Designing a minibinder against a Chordopoxvirus fusion protein

The surface covered by the binder runs along the helices of the target's N-terminal portion and takes in a short loop, presenting a mix of hydrophobic and charged side chains. The target is a bacterial sequence annotated as a Chordopoxvirus fusion protein, and the binder is a 70-residue chain with two helices. All structures and effects on binding are computed, with a model's interface score standing in for measurement.

Target sequence: MSLTIVLEEFPTELRLPLVRLVDELKAEFRVQRTDFEDLKAIVRDLAKSQQELAEAQKRTEHQVRELAEAQKRTEHRIEELAQAQKRTENEIILFRRTLTA

Starting binder: SLEETLKSQERIAKRSLKKIDKLEEKIEKAGGGGSEEDREKLKNLMLLYIAAQYYVQVYRNKIFVRNILQ

The two are predicted to dock like this:
């Protein structure tokens, strides 16, 4: 089977990187003497590993979103403290006016 | 777009795996380990699958990093 037939089905910019990687894998597997049963194991392990990685990435994205929400709540509380500080400063100003009157 | 490229690579991987399964079945039915031509085709399909899954990982990682940095 020719890789050309499979490659005709997707965008041209993807063809060269994919062909290059296949050629690199062929060379690497020759040097390591990777046999047919090793390739089968790699194919099956890769499918599992990719699924596990995708799931872990989704969990991490969720955790980052929750952290961003917590940061927004913290910023809100800091604003509340800033307003309370302004009220205290105004009370000090009014108190000083009473002392100088 | 990153999403369109990812979908393309996922489609290649899915098709390649289907062809791997079919060709493995053909070789098993033939007995004797199949023809040399069929074994070479299967090897090329497995390499294509590995390459496609590598690019799936690359593009999933790019999307992941983009989503984290937003």
């Amino acid at each position: 089977m020719s890789l050309t037939i499979v490659l005709e089905e997707f965008p041209t910019e993807l063809r060269l990187p994919l062909v290059r990687l296949v050629d690199e894998l062929k060379a690497e597997f020759r040097v390591q003497r990777t046999d047919f049963e090793d390739l089968k194991a790699i194919v099956r392990d890769l499918a599992k590993s990719q699924q596990e990685l995708a799931e872990a990435q989704k969990r991490t994205e969720h955790q980052v979103r929750e952290l961003a929400e917590a940061q927004k709540r913290t910023e809100h509380r800091i604003e509340e403290l800033a307003q309370a500080q302004k009220r205290t400063e105004n009370e000090i100003i009014l108190f000083r006016r009473t002392l100088t009157a | 777009s990153l999403e369109e490229t990812l979908k393309s690579q996922e489609r290649i991987a899915k098709r390649s795996l289907k062809k791997i399964d079919k060709l493995e079945e053909k070789i098993e039915k033939a007995g004797g380990g199949g023809s040399e031509e069929d074994r070479e085709k299967l090897k090329n399909l497995m390499l294509l699958y590995i390459a496609a899954q590598y690019y799936v990982q690359v593009y999933r990682n790019k999307i992941f990093v983009r989503n984290i940095l937003q």

Each trial makes its substitutions in the baseline, the best design so far, and they are carried forward only if the result becomes the new baseline. Substitutions always refer to the binder, and target residues are marked as such.

1. Q9L+R15K alters helix 1, where Q9 grazes target L14 and L18, and R15 forms a salt bridge with target E9. The variant ranks better and becomes the baseline. L9 settles against target F10 and L14, while K15 keeps only a faint contact with target E9. Leucine suits that hydrophobic patch better than a polar amide does and probably outweighs the lost salt bridge, though neither substitution is tested alone.

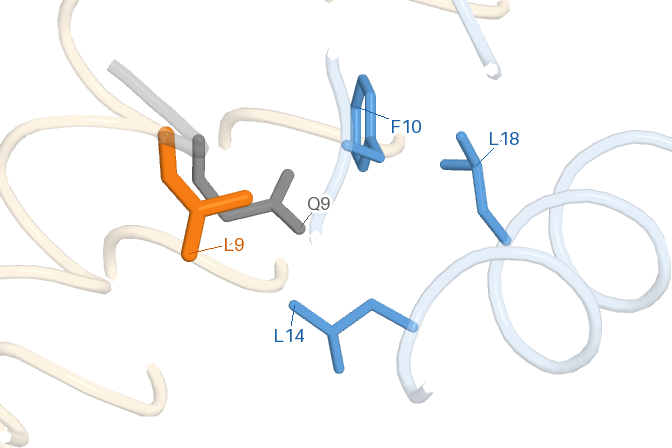
Q9L beside target F10, L14 and L18, with the old side chain gray, the new one orange and target residues blue. Only one of the repeated predictions is pictured each time, with dashes for its possible hydrogen bonds; a bond that most other predictions lack is treated as absent in the text.

2. In E24W+M46Y, E24 starts out touching target K40 and pairing with target R44, and M46 lies across target L39, K40 and V43. Predicted affinity decreases. Both aromatic rings reach target F36 and keep the earlier packing, but the salt bridge is gone. The added surface may not repay the loss of a charge that complements this basic patch.

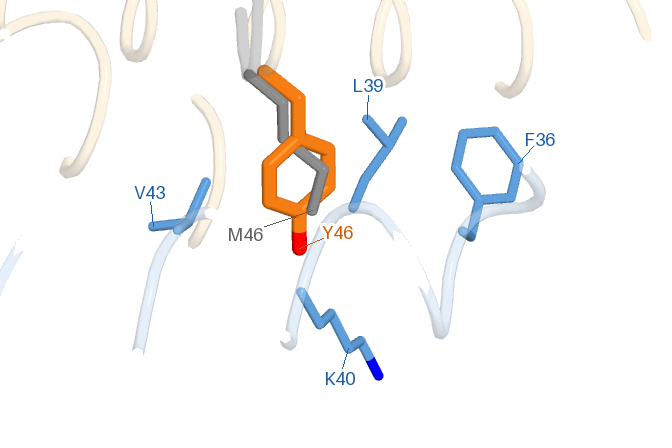
M46Y with target F36, L39, K40 and V43.

3. L47Q+R60H replaces a leucine resting on target K26 and F29, and an arginine that hydrogen-bonds to target Q50 and touches target A54. The result is far inferior by the score. The model cannot place this binder reliably, so there are no new contacts to interpret. A polar amide in a hydrophobic site is a plausible cause, as is the loss of arginine's reach.

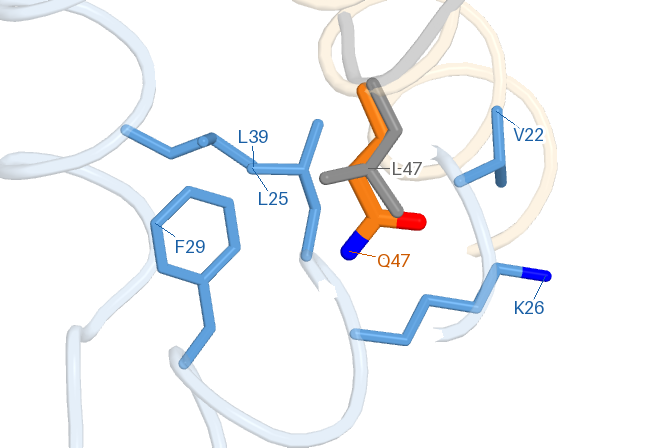
L47Q amid target V22, L25, K26, F29 and L39.

4. K18E+D21N+L47F changes K18, which has no lasting partner, D21, which forms a salt bridge with target R44, and L47, next to target K26 and F29. The set is predicted to be tolerated, without displacing the baseline. Neither E18 nor N21 engages the target, while F47 adds target L25 and L39. Position 47 appears to have room for a ring, although gains and losses could be cancelling.

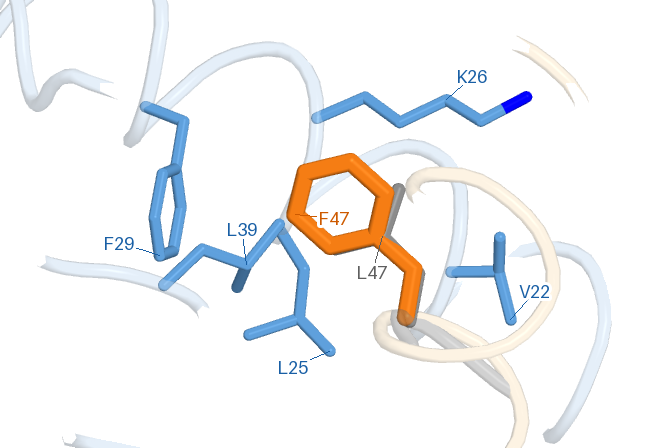
L47F amid target V22, L25, K26, F29 and L39.

5. I12F+M46E+Y49I involves I12, against target E9 and F10, M46, against target L39, K40 and V43, and Y49, also against target V43. This is a poorer predicted binder. F12 trades target E9 for V6, I49 holds target V43, and E46 retains only target L39. Glutamate is the likeliest culprit, since it brings a charge to a largely nonpolar site and forms no salt bridge with nearby target K40.

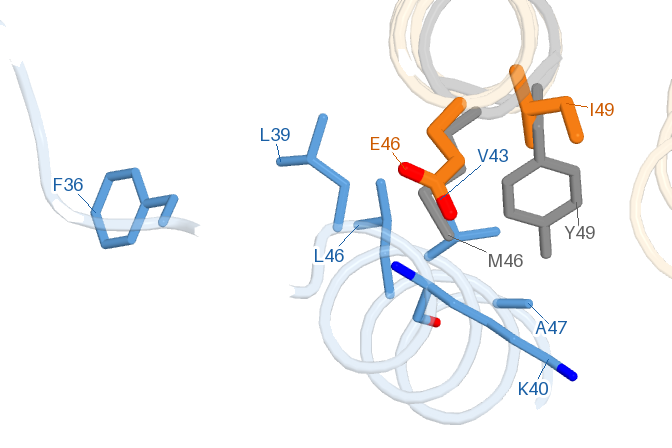
M46E and Y49I with target F36, L39, K40, V43, L46 and A47.

6. Before L42Y+Y54F+N67R, L42 contacts target F36, Y54 contacts target L21, and N67 hydrogen-bonds to target E61. The variant ranks worse. All three positions keep their partners, with R67 now forming a salt bridge, while binder R60 slips off target A54. These small shifts do not clearly explain the decline.

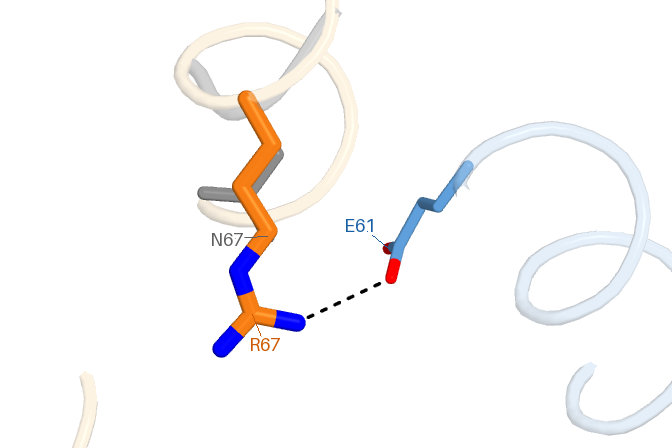
N67R next to target E61.

7. S8T+L17Y+K43Y acts on lightly engaged positions: S8 has no consistent contact, L17 skims target V43 and R44, and K43 skims target L39. Predicted affinity increases, and this design takes over as the baseline. T8 meets target P11. Y17 covers target V43, R44 and A47, with a hydrogen bond to that arginine, and Y43 lies against target K26 and L39. Tyrosine plausibly suits such mixed surfaces because its ring can cover both hydrophobic residues and the aliphatic stems of basic ones.

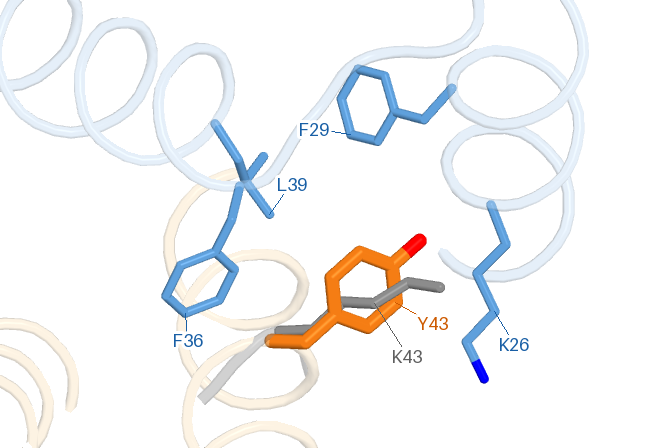
K43Y near target K26, F29, F36 and L39.

8. Y17Q+I20P+M46L exchanges the tyrosine over target V43, R44 and A47, an isoleucine just brushing target V43 and R44, and the methionine on target L39, K40 and V43. The combination is predicted to be damaging. Q17 and P20 make no stable contact, whereas L46 keeps methionine's partners and adds target F36. The cost probably lies in helix 1, which loses a ring and gains a helix-breaking proline.

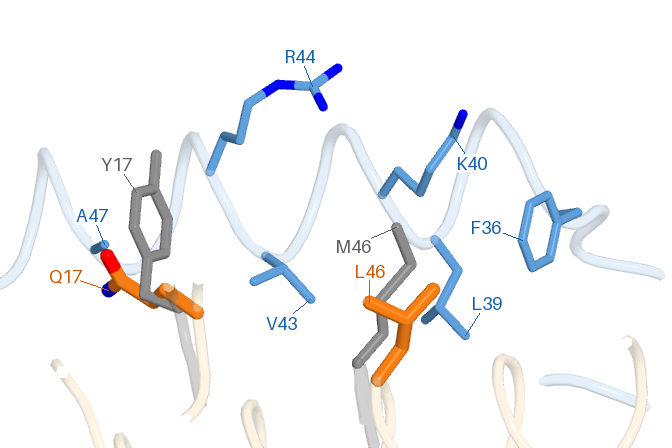
M46L and Y17Q with target F36, L39, K40, V43, R44 and A47.

9. L42I+L47I+I50L swaps isomers. L42 touches target F36, L47 touches target V22, K26 and F29, and I50 nestles among target L25, F29, I42, V43 and L46. The ranking is essentially unchanged, so the baseline stands. I42 keeps its partner, I47 exchanges target K26 for L25, and L50 loses target L25 and L46. This core seems to accept different branching when size and hydrophobicity are conserved.

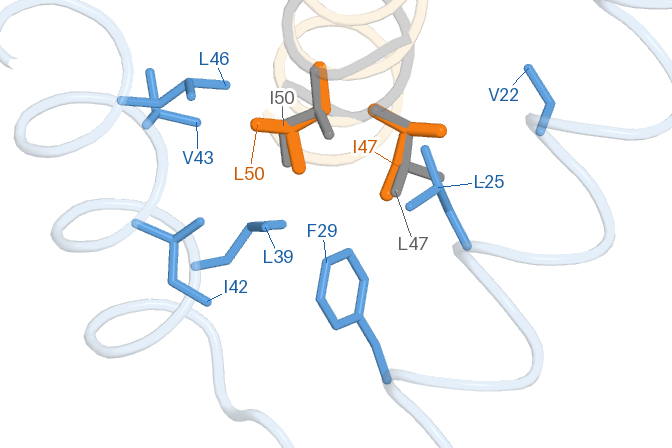
I50L and L47I with target V22, L25, F29, L39, I42, V43 and L46.

10. Q53W+Y59W+R60L concerns Q53, which lies against target L46 and Q50 with a backbone hydrogen bond to the latter, Y59, on target L14, and R60, on target A54. Predicted affinity decreases sharply. The tryptophans find no new partners, the hydrogen bond at 53 disappears, and L60 only grazes target Q57. Binder N61 also loses its hydrogen bond to target Q57. This glutamine-rich stretch seems to prefer polar partners, and both trials replacing R60 show large drops.

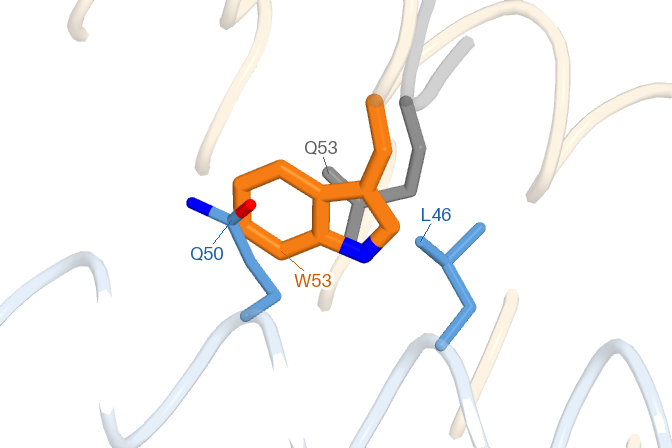
Q53W beside target L46 and Q50.

11. With L48W+A51L+I68V, the outgoing residues are L48, touching target F10, A51, touching target L21, and I68, touching target E61 and V64. The design is a much poorer predicted binder. Yet W48 spreads over target L3, V6, L7, F10, L18 and V22, L51 adds target L18, V22 and L25, and V68 keeps its partners. Meanwhile binder I50 loses target L25 and binder Y54 loses target L21. The added bulk may wedge the helices apart, so more contacts need not mean a better fit.

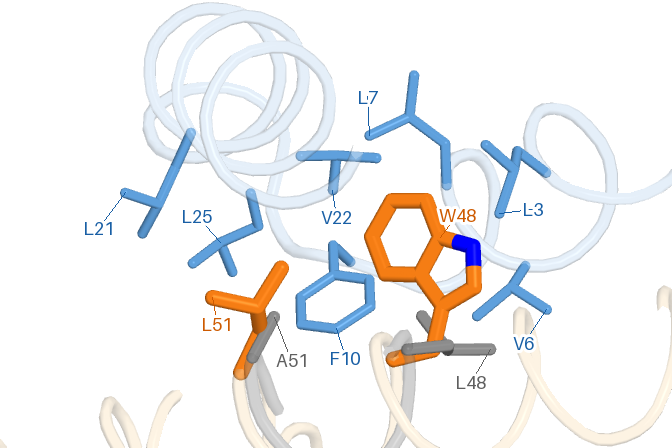
L48W and A51L with target L3, V6, L7, F10, L21, V22 and L25.

12. L45I+Y55G pairs a change at L45, which has no regular target partner, with one at Y55, which rests on target L14. The outcome is inferior by the score. Neither new residue holds a contact, and binder I12 loses target E9. Glycine probably accounts for the decline, as it uncovers hydrophobic surface and tends to destabilize a helix.

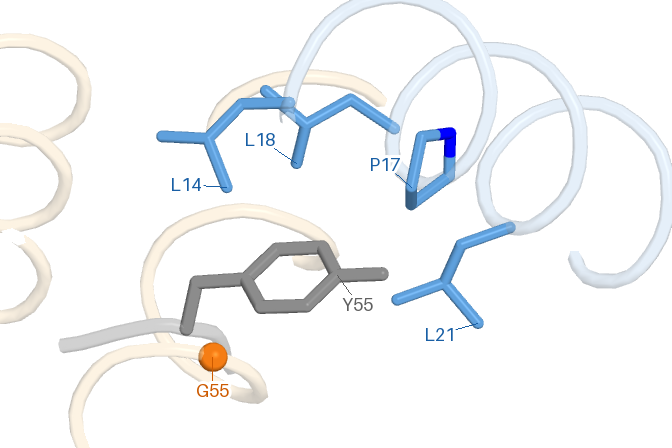
Y55G near target L14, P17, L18 and L21.

13. Y17Q+E24Q+Y43L takes Y17 from target V43, R44 and A47, E24 from target K40 and R44, and Y43 from target K26 and L39. The variant ranks far worse. Q17 disengages, Q24 keeps target K40 but has no salt bridge, and L43 shifts to target F29 and F36. New salt bridges from binder E40 to target K26 and R30 do not rescue it. Losing both the ring and the charge facing target R44 may be especially costly.

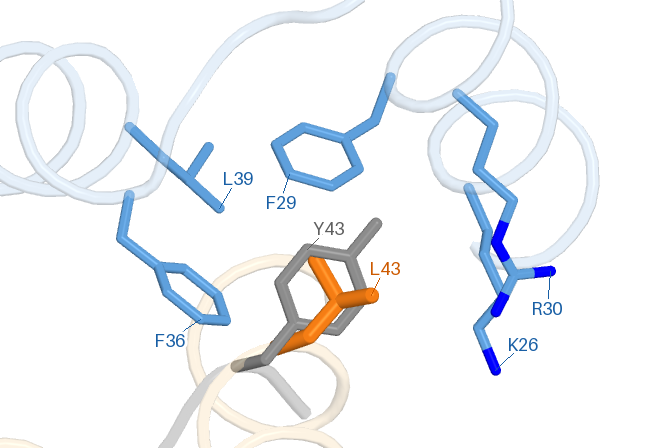
Y43L near target K26, F29, R30, F36 and L39.

14. E24W+F64K+N67A replaces the glutamate at target K40 and R44, the phenylalanine lying along target Q57, T60 and E61, and the asparagine beside target E61. These substitutions are predicted to be damaging. W24 again gains target F36 at the expense of the salt bridge, K64 scarcely reaches target Q57, and A67 has no partner. Every trial replacing E24 falls behind, which suggests its charge matters, though the weakened grip of the binder's C-terminal end could also contribute here.

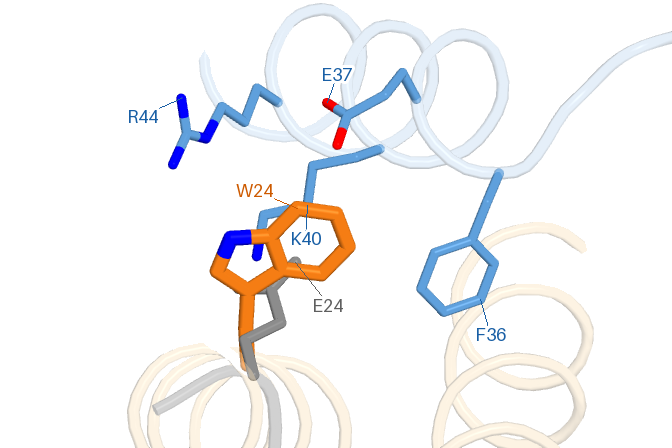
E24W near target F36, E37, K40 and R44.

15. S16I+M46L+L47V starts from an unengaged S16, with M46 on target L39, K40 and V43, and L47 on target V22, K26 and F29. The design is superior by the score and is adopted as the baseline. I16 reaches target V6, L46 adds target F36, and V47 adds target L25. Binder R11 also forms a salt bridge with target E9, and binder K19 touches target V6. Closer engagement of helix 1 may explain the gain, and M46L looks unlikely to have caused the decline in trial 8.

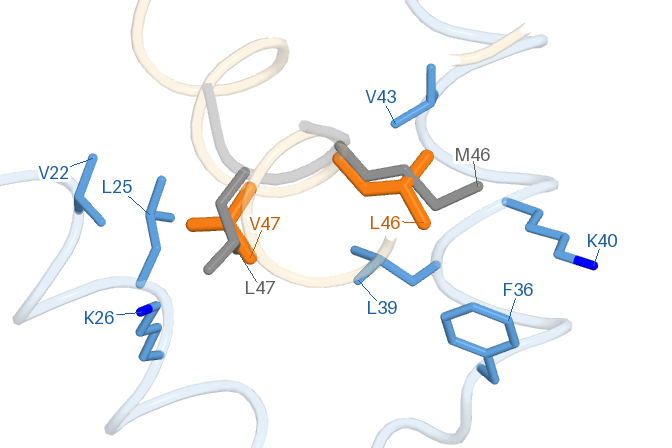
L47V and M46L with target V22, L25, K26, F36, L39, K40 and V43.

16. L46M+Q57V+F64H alters L46, against target F36, L39, K40 and V43, Q57, hydrogen-bonded to target Q50, and F64, along target Q57, T60 and E61. Predicted affinity holds about steady, and the baseline is retained. M46 gives up target F36 and V57 only brushes target Q50, while H64 preserves the ring contacts and hydrogen-bonds to target E61. Unless the effects offset one another, either leucine or methionine serves at 46, and a polar ring serves at 64.

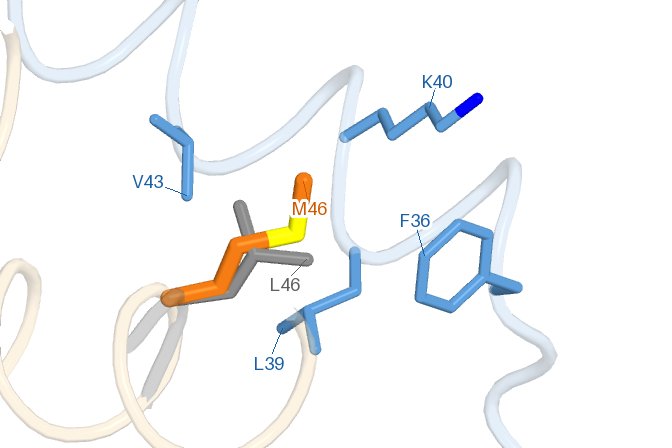
L46M with target F36, L39, K40 and V43.

17. In D21N+Y55F, D21 has only marginal contact with target R44, and Y55 sits on target L14, L18 and L21. The variant ranks about level with the baseline and is not carried forward. N21 has no partner, and F55 contacts target F10, L14, P17 and L18. Taken with the glycine variant, this suggests that the ring at 55 matters more than its hydroxyl. The charge at 21 again looks dispensable.

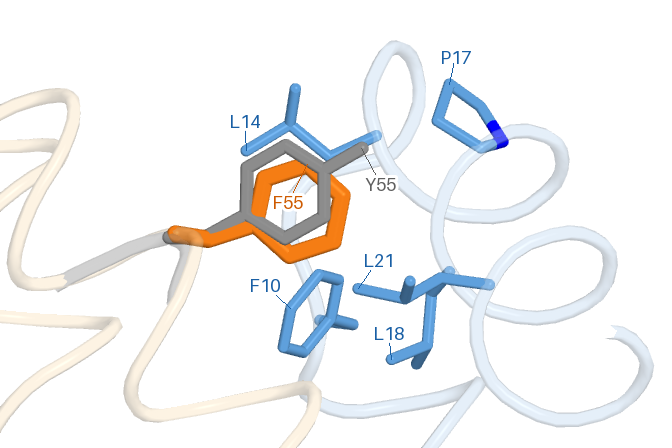
Y55F near target F10, L14, P17, L18 and L21.

The best design is that of trial 15, a far better predicted binder than the start, with a confidently modelled interface. It carries S8T+Q9L+R15K+S16I+L17Y+K43Y+M46L+L47V.

Final binder: SLEETLKTLERIAKKIYKKIDKLEEKIEKAGGGGSEEDREKLYNLLVLYIAAQYYVQVYRNKIFVRNILQ

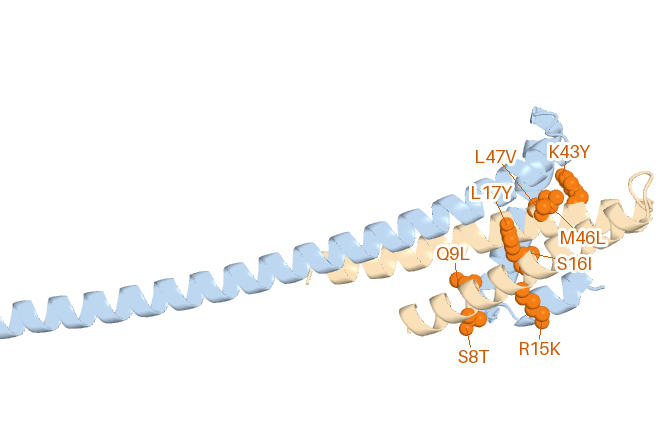
The whole final complex, with the target pale blue, the binder pale orange and side chains that differ from the start as orange spheres.

Because the substitutions come in groups, preferences at single positions remain inferences. The predictions favor a hydrophobic core on helix 2, with leucine or methionine at 46, a nonpolar residue at 47, and isoleucine or leucine at 50, together covering target V22, L25, F29, F36, L39 and V43. Around target V6, F10, L14, L18 and L21, they favor aliphatic residues at binder 9, 16 and 48, a small one at 51 and an aromatic ring at 55.

At the edges, the better predicted binders have tyrosines at 17 and 43, glutamate at 24 facing target R44, and basic residues at 11 and 15 facing target E9. Toward the end of helix 2, they keep Q53, R60 and N61 against the surface around target Q50 and Q57, and a ring at 64 over target T60 and E61. The predictions disfavor charged or amide side chains at 46 and 47, extra bulk at 48 and 51 together, proline or glycine within the contacting helices, and large hydrophobic residues in place of those that form the polar links.